# Mutating a minibinder against a Bacillales transposase IS200-like domain-containing protein

The target was a transposase IS200-like domain-containing protein from Bacillales.

Target sequence: MARKPRGWHPKGFYHIIVRGNNRQNIFRDKNDVDEYFRVLSFVYGKFPFELYAYCVMTNHVHLLLRSPHFHLGKLMAPLNRRYSDYYRKRHGYVGQIFQNRYYSKEVTGTTGLLHVSSYIHRNPIETKQPMVESMEHYPHSSYRYYFYGEDSPYPFLQLQLLPSLLPRGWAQTSEEYARYCREKEE

Starting binder: MDLFEEALSSPGDFSSFMSFVRYYEREADEWIEARGGSEEAEEEFDEFMHELFDVAFDFFFNNQ

Here is the predicted structure of the unmutated complex.
Amino acid sequence: MARKPRGWHPKGFYHIIVRGNNRQNIFRDKNDVDEYFRVLSFVYGKFPFELYAYCVMTNHVHLLLRSPHFHLGKLMAPLNRRYSDYYRKRHGYVGQIFQNRYYSKEVTGTTGLLHVSSYIHRNPIETKQPMVESMEHYPHSSYRYYFYGEDSPYPFLQLQLLPSLLPRGWAQTSEEYARYCREKEE
Amino acid sequence: MDLFEEALSSPGDFSSFMSFVRYYEREADEWIEARGGSEEAEEEFDEFMHELFDVAFDFFFNNQ
Repeated sequence: MARKPRGWHPKGFYHIIVRGNNRQNIFRDKNDVDEYFRVLSFVYGKFPFELYAYCVMTNHVHLLLRSPHFHLGKLMAPLNRRYSDYYRKRHGYVGQIFQNRYYSKEVTGTTGLLHVSSYIHRNPIETKQPMVESMEHYPHSSYRYYFYGEDSPYPFLQLQLLPSLLPRGWAQTSEEYARYCREKEE
Repeated sequence: MDLFEEALSSPGDFSSFMSFVRYYEREADEWIEARGGSEEAEEEFDEFMHELFDVAFDFFFNNQ
């Protein structure tokens, strides 16, 4: 009887970072980001997963996700391959667009989930040259849905878990989670 | 050695996961530029940051 692969389990939450090779801009415009999410939707239809936070930068992407039924490789391999094929065709790129390995770390505990998700959502304002003046103005992260209290356009984006983890003294709402991320936790 | 060895041994010098990670994350441009801005230097810094994320998470949230 085969054992489940080590380093994945159904209840695990994972911080994933996928980077462009040589810091290249692998998300050059809105159409590239839209295609990434089209591929995510395609993968979801085959291998359902739960996404809790994301931030798409120009040369990398952060995801906080859970895969209750399938090993992470079942999700990540077709995601990266299909996006790579699109990118090379659209932009006339020759060669590998992603680094050979993506980063993956299990995130355990309420505090870990809140702090890693805050790290992900703060990326656009924490670069040396901030991309936006406010986190809610960045169009390519999940933060805006928490901040504005909007419904997700994606069936895989789950907006209820992170607010439910807020510590005592915080209401368990998406707007309170957005405030938690904005206030200096460090 | 250098920045990487210092960083990986020093999470206890920081008050939080984010302060630790952001401090070294902001060193990227200077470190890479000092090495001619090469593709190899960029990849090496990214691999360092992945190790830093592991060390940071384990130190601040996975006390064993």

All structures and effects described here were computed, not measured, and may not reflect real binding.

## Trial 1: F57H

F57H in the binder greatly strengthened predicted binding to the target. F57, on the binder's third helix, had packed against target K105, V107, G112 and V116. The histidine kept K105, gave up the others, and both packed against and hydrogen-bonded to target H15. Nearby, binder F61 picked up target V116. A ring able to hydrogen-bond probably suited this partly polar spot better than a purely hydrophobic one. F57H was carried forward into the parent, the best design so far.

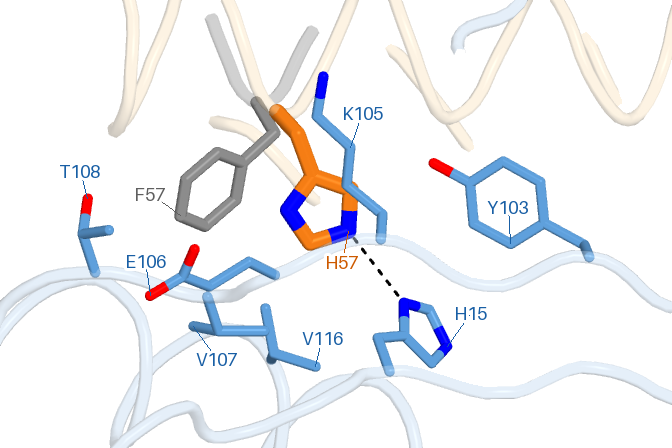
F57H with target H15, K105, V107 and V116; the old side chain is gray, the new one orange and the target's residues blue. In every panel, a dashed line is a polar contact in that particular model; only those that persist from model to model count as bonds in the text.

## Trial 2: F17K

Introducing F17K was predicted to lower binding. On the binder's second helix, F17 had rested against target V116 and Y119. The lysine found no lasting contact, the binder shifted, and its R26 lost a salt bridge to target E126. A flexible, charged side chain was probably a poor substitute for a ring on this hydrophobic patch. The parent was kept.

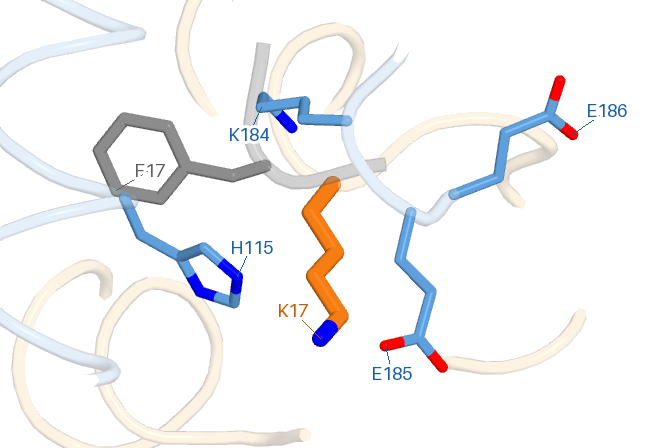
F17K with target H115, K184, E185 and E186, the old binder laid onto the new pose.

## Trial 3: V21L

Versus the parent, V21L was predicted to bind about equally well. Valine and leucine both packed against target Y119 from the second helix, so the site appeared to accept either aliphatic side chain. Elsewhere, binder D54 gained a salt bridge to target K105, while binder R26 lost its bridge to target E126. The mutation was not adopted.

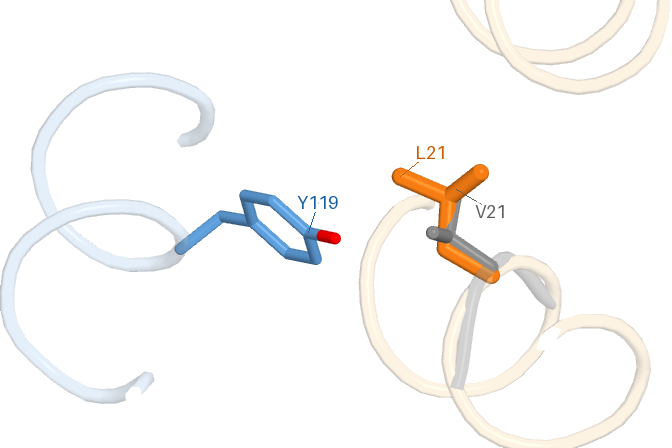
V21L beside target Y119.

## Trial 4: F53R

F53R in the binder sharply weakened predicted binding. F53 had reached from the third helix to target H15, I17 and Y103 on the strands and Y119 on a helix. With arginine, the binder could not be placed reliably, so no new contacts could be read. Putting a charge into this largely aromatic and hydrophobic site likely removed a central anchor. F53 stayed.

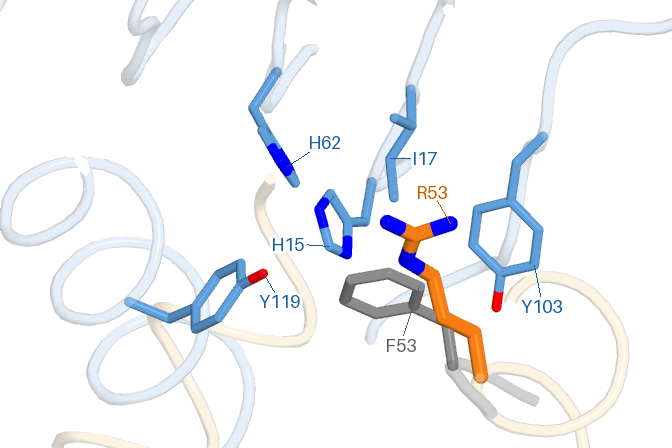
F53R laid onto the parent's pose, with target H15, I17, H62, Y103 and Y119.

## Trial 5: H50I

Introducing H50I lowered the expected binding. In the parent, this third-helix histidine had packed against target R3 and Y103 and hydrogen-bonded to R3. Isoleucine retained only the Y103 contact. Its side chain cannot hydrogen-bond, which may explain why it served less well beside an arginine. The parent was unchanged.

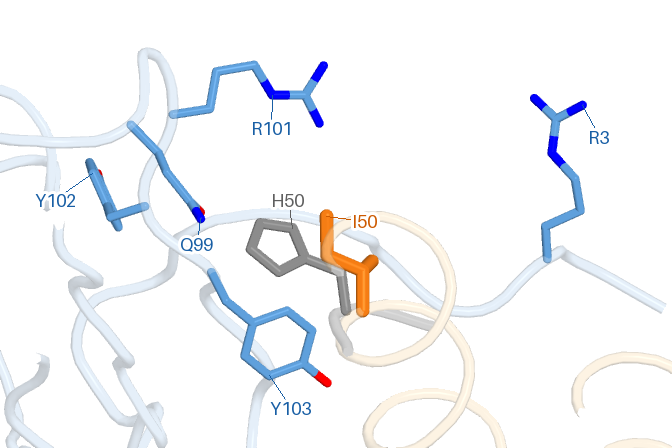
H50I with target R3, Q99, R101, Y102 and Y103.

## Trial 6: S16W

Compared with the parent, S16W was predicted to bind far worse. S16, in a binder loop, had only grazed target E185 and E186, and the tryptophan made no stable contact. The binder moved: its F17 left target V116 and Y119, and new salt bridges formed to target R23 and K128. The bulky ring may have disturbed the loop leading into the second helix, though that was only an inference. S16 was retained.

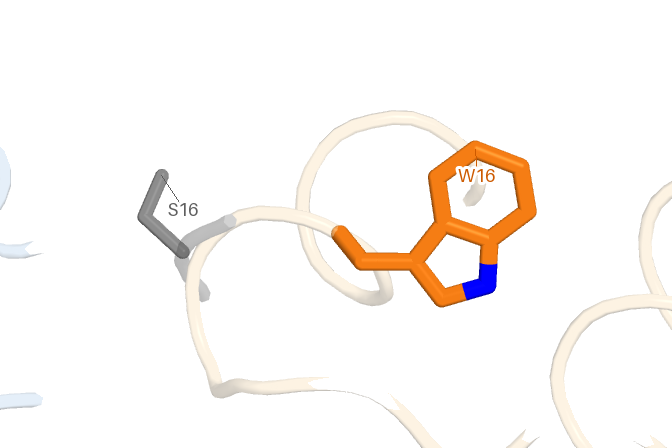
S16W with the old binder laid onto the new pose and no target residue near enough to draw.

## Trial 7: F61L

F61L in the binder left predicted binding essentially as it was. Near the end of the third helix, F61 had covered target T111, G112, H115 and V116. The smaller leucine reached only G112 and H115. Hydrophobic cover over that part of the target helix seemed sufficient, although a new salt bridge from binder D54 to target K105 may have offset a loss. The parent kept F61.

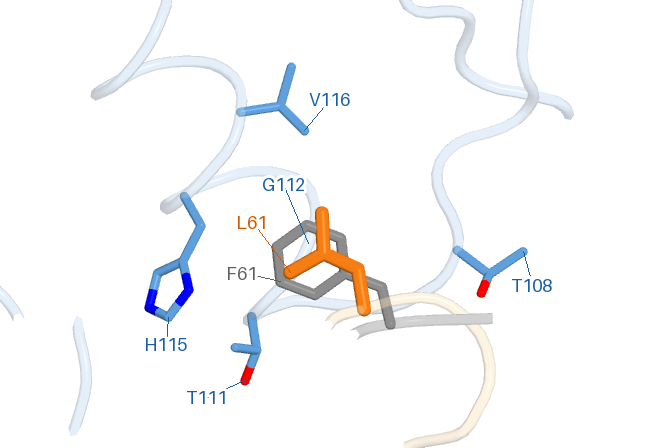
F61L with target T108, T111, G112, H115 and V116.

## Trial 8: M18E

Introducing M18E was predicted to leave binding about the same. M18, on the second helix, had packed against target S118, Y119, R122 and E185. Glutamate kept Y119, hydrogen-bonded to target H115 and lay against target K184, while binder R26 lost its salt bridge to target E126. The position evidently tolerated a charge, and the exchanged contacts appeared to balance. The mutation was not carried forward.

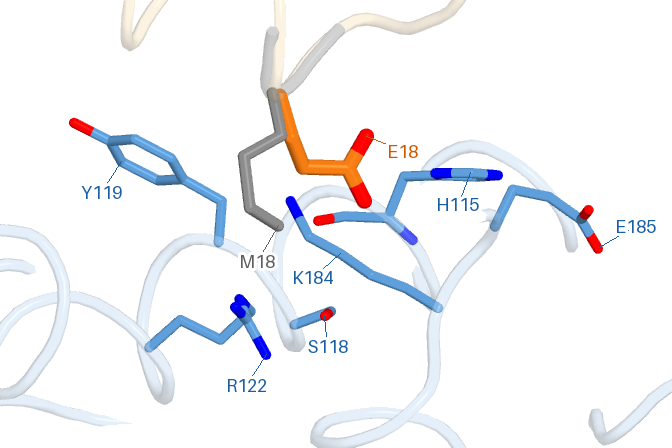
M18E with target H115, S118, Y119, R122, K184 and E185.

## Trial 9: F17I

Against the parent, F17I bound far worse in the prediction. Although hydrophobic, isoleucine did not hold the contacts F17 had made with target V116 and Y119. Binder M18 also lost target S118 and R122, and new contacts appeared at target R23 and K128. Together with F17K, this suggested that the site needed the reach and flat face of the ring, and that hydrophobicity alone was not enough. F17 stayed.

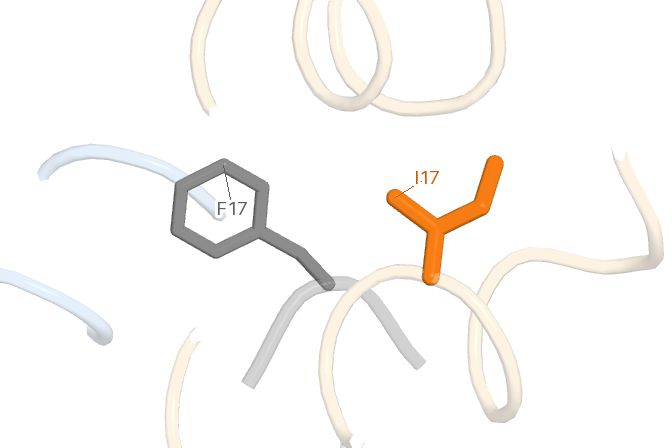
F17I with the old binder laid onto the new pose and no target residue within drawing range.

## Trial 10: V55W

V55W in the binder greatly weakened modelled binding. Neither valine nor tryptophan at this third-helix position touched the target consistently, so the contacts did not explain the drop. One possibility was that the large ring upset the packing of the binder's own helices. The parent was kept.

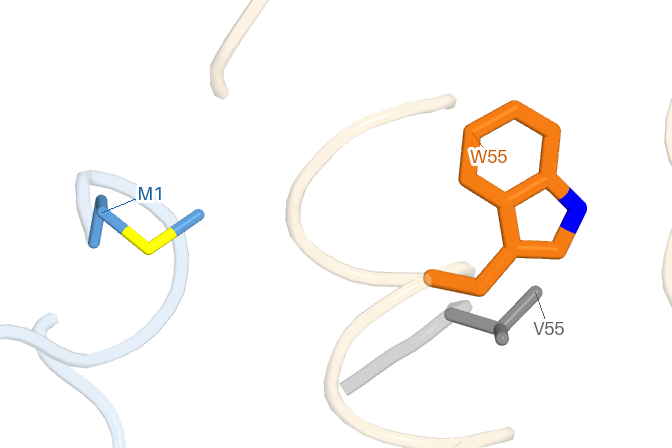
V55W with target M1.

## Trial 11: D54I

Introducing D54I was predicted to lower binding severely. D54, next to F53 on the third helix, had packed against target Y103 and formed hydrogen bonds with it, including through backbone. The isoleucine variant had no dependable binding pose. Losing the carboxylate probably cost polar pairing with Y103, and put a hydrophobic group near positively charged target K105. D54 was retained.

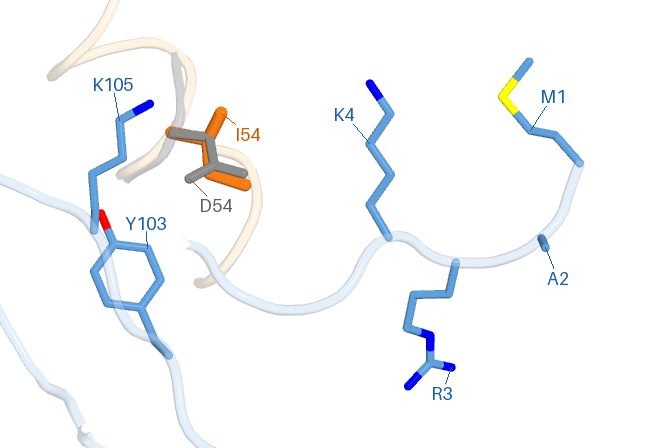
D54I with target R3, K4, Y103 and K105.

## Trial 12: E33K

Versus the parent, E33K was expected to bind worse. E33, on the second helix, had no persistent target contact, and the lysine only brushed target R23. Binder D29 and E30 gained salt bridges to target R23 and K128, respectively, yet the design still fell behind. A positive charge near R23 may have been unfavorable, but the contacts gave no clear explanation. The mutation was dropped.

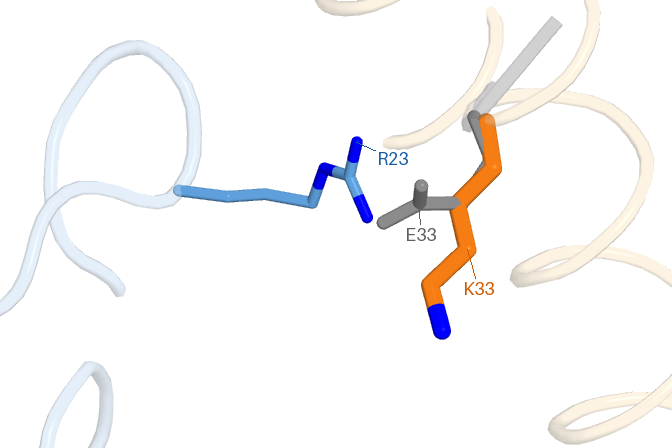
E33K beside target R23.

## Trial 13: F53S

F53S in the binder strongly weakened predicted binding. The packing of F53 against target H15, I17, Y103 and Y119 gave way to a complex with no reliable arrangement. Serine was likely too small and polar to fill the site, so the trouble at this position went beyond arginine's charge. The parent stood.

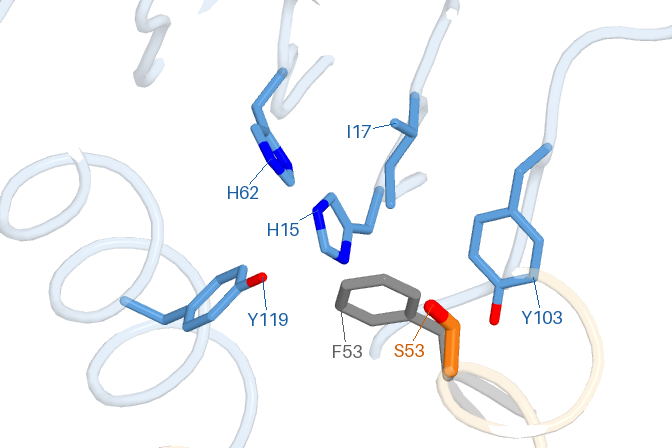
F53S with target H15, I17, H62, Y103 and Y119.

## Trial 14: R22K

Introducing R22K reduced computed binding. From the second helix, R22 had hydrogen-bonded to target N123 and Y119, including the Y119 backbone, and packed against both and E126. Lysine kept the N123 bond and the packing on Y119 and E126, but lost the bonds to Y119. Binder F17, M18 and E25 also shed contacts. Since the charge was unchanged, arginine's broad guanidinium group, which can donate hydrogen bonds in several directions, probably made the difference. R22 stayed.

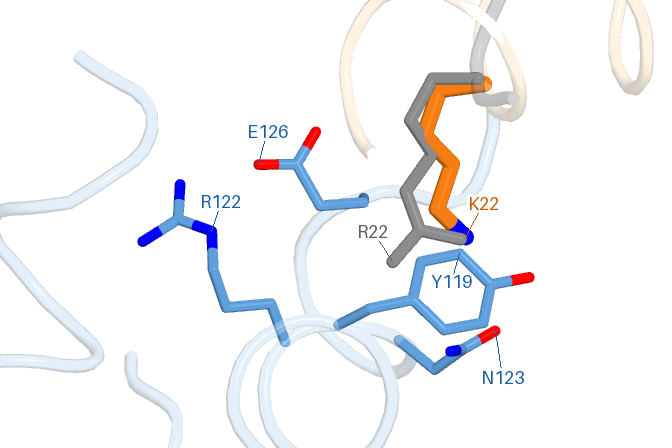
R22K with target Y119, R122, N123 and E126.

## Trial 15: F53D

Relative to the parent, F53D was predicted to bind far worse. No trustworthy pose emerged once aspartate replaced the ring between target H15, I17, Y103 and Y119. Positive, neutral polar and negative replacements had now all fared alike, pointing to a need for hydrophobic bulk. F53 was kept.

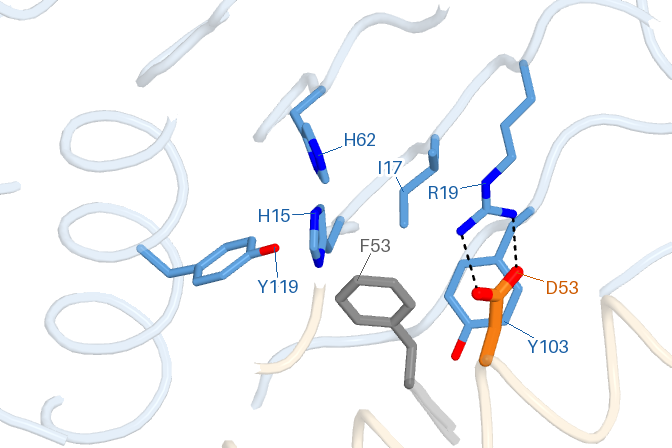
F53D with target H15, I17, R19, H62, Y103 and Y119.

## Trial 16: M18R

M18R in the binder strengthened predicted binding. Like methionine, arginine packed against target Y119 and R122. It gave up target S118 but formed salt bridges with target E126 and E185, while binder R26 lost its own bridge to E126. The new pairings apparently outweighed the like charge of nearby R122. Glutamate here had brought no gain, which suggested that the benefit came from a long, positive side chain reaching the acidic residues. M18R was carried forward.

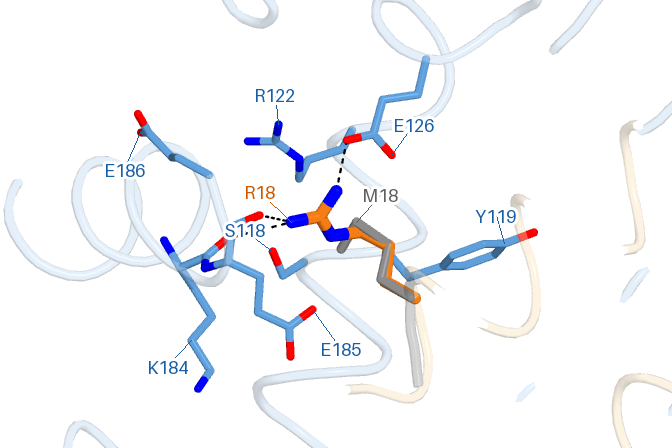
M18R with target S118, Y119, R122, E126 and E185.

## What the predictions favor

The best design was F57H/M18R, predicted to bind far better than the starting binder and modelled with a confident interface.

Final binder: MDLFEEALSSPGDFSSFRSFVRYYEREADEWIEARGGSEEAEEEFDEFMHELFDVAHDFFFNNQ

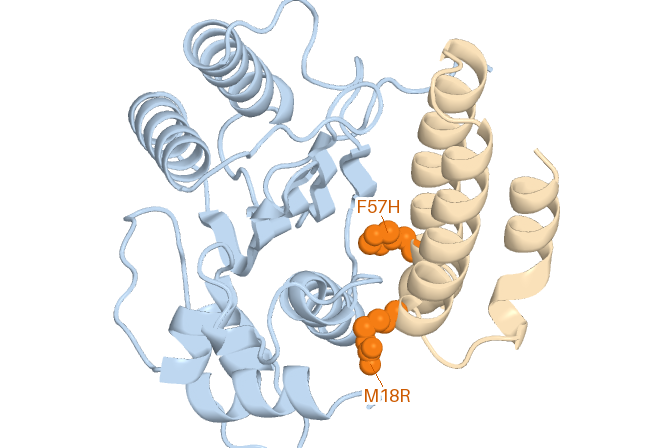
The final complex, with the target pale blue, the binder pale orange and the side chains changed from the start as orange spheres.

The predictions favored phenylalanines at binder 53, among target H15, I17, H62, Y103 and Y119, and at binder 17, against target V116 and Y119. Other aromatic residues were not tried at either site. Binder 21 and 61 were more forgiving, and each accepted leucine.

Around this hydrophobic center, the models preferred side chains able to make specific polar contacts. On the third helix these were H57 for target H15, D54 for target Y103, and H50, which ended up against target R101 and Y103. On the second helix they were R22 for target Y119, N123 and E126, and R18 for target E126 and E185.

The changes to avoid, by these predictions, were polar or charged residues at binder 53, lysine or isoleucine at 17, isoleucine at 50 or 54, and lysine at 22 or 33. Tryptophan at 16 or 55 was also costly, although neither position held the target steadily. New salt bridges at the interface's edge did not make up for lost packing on target V116 and Y119.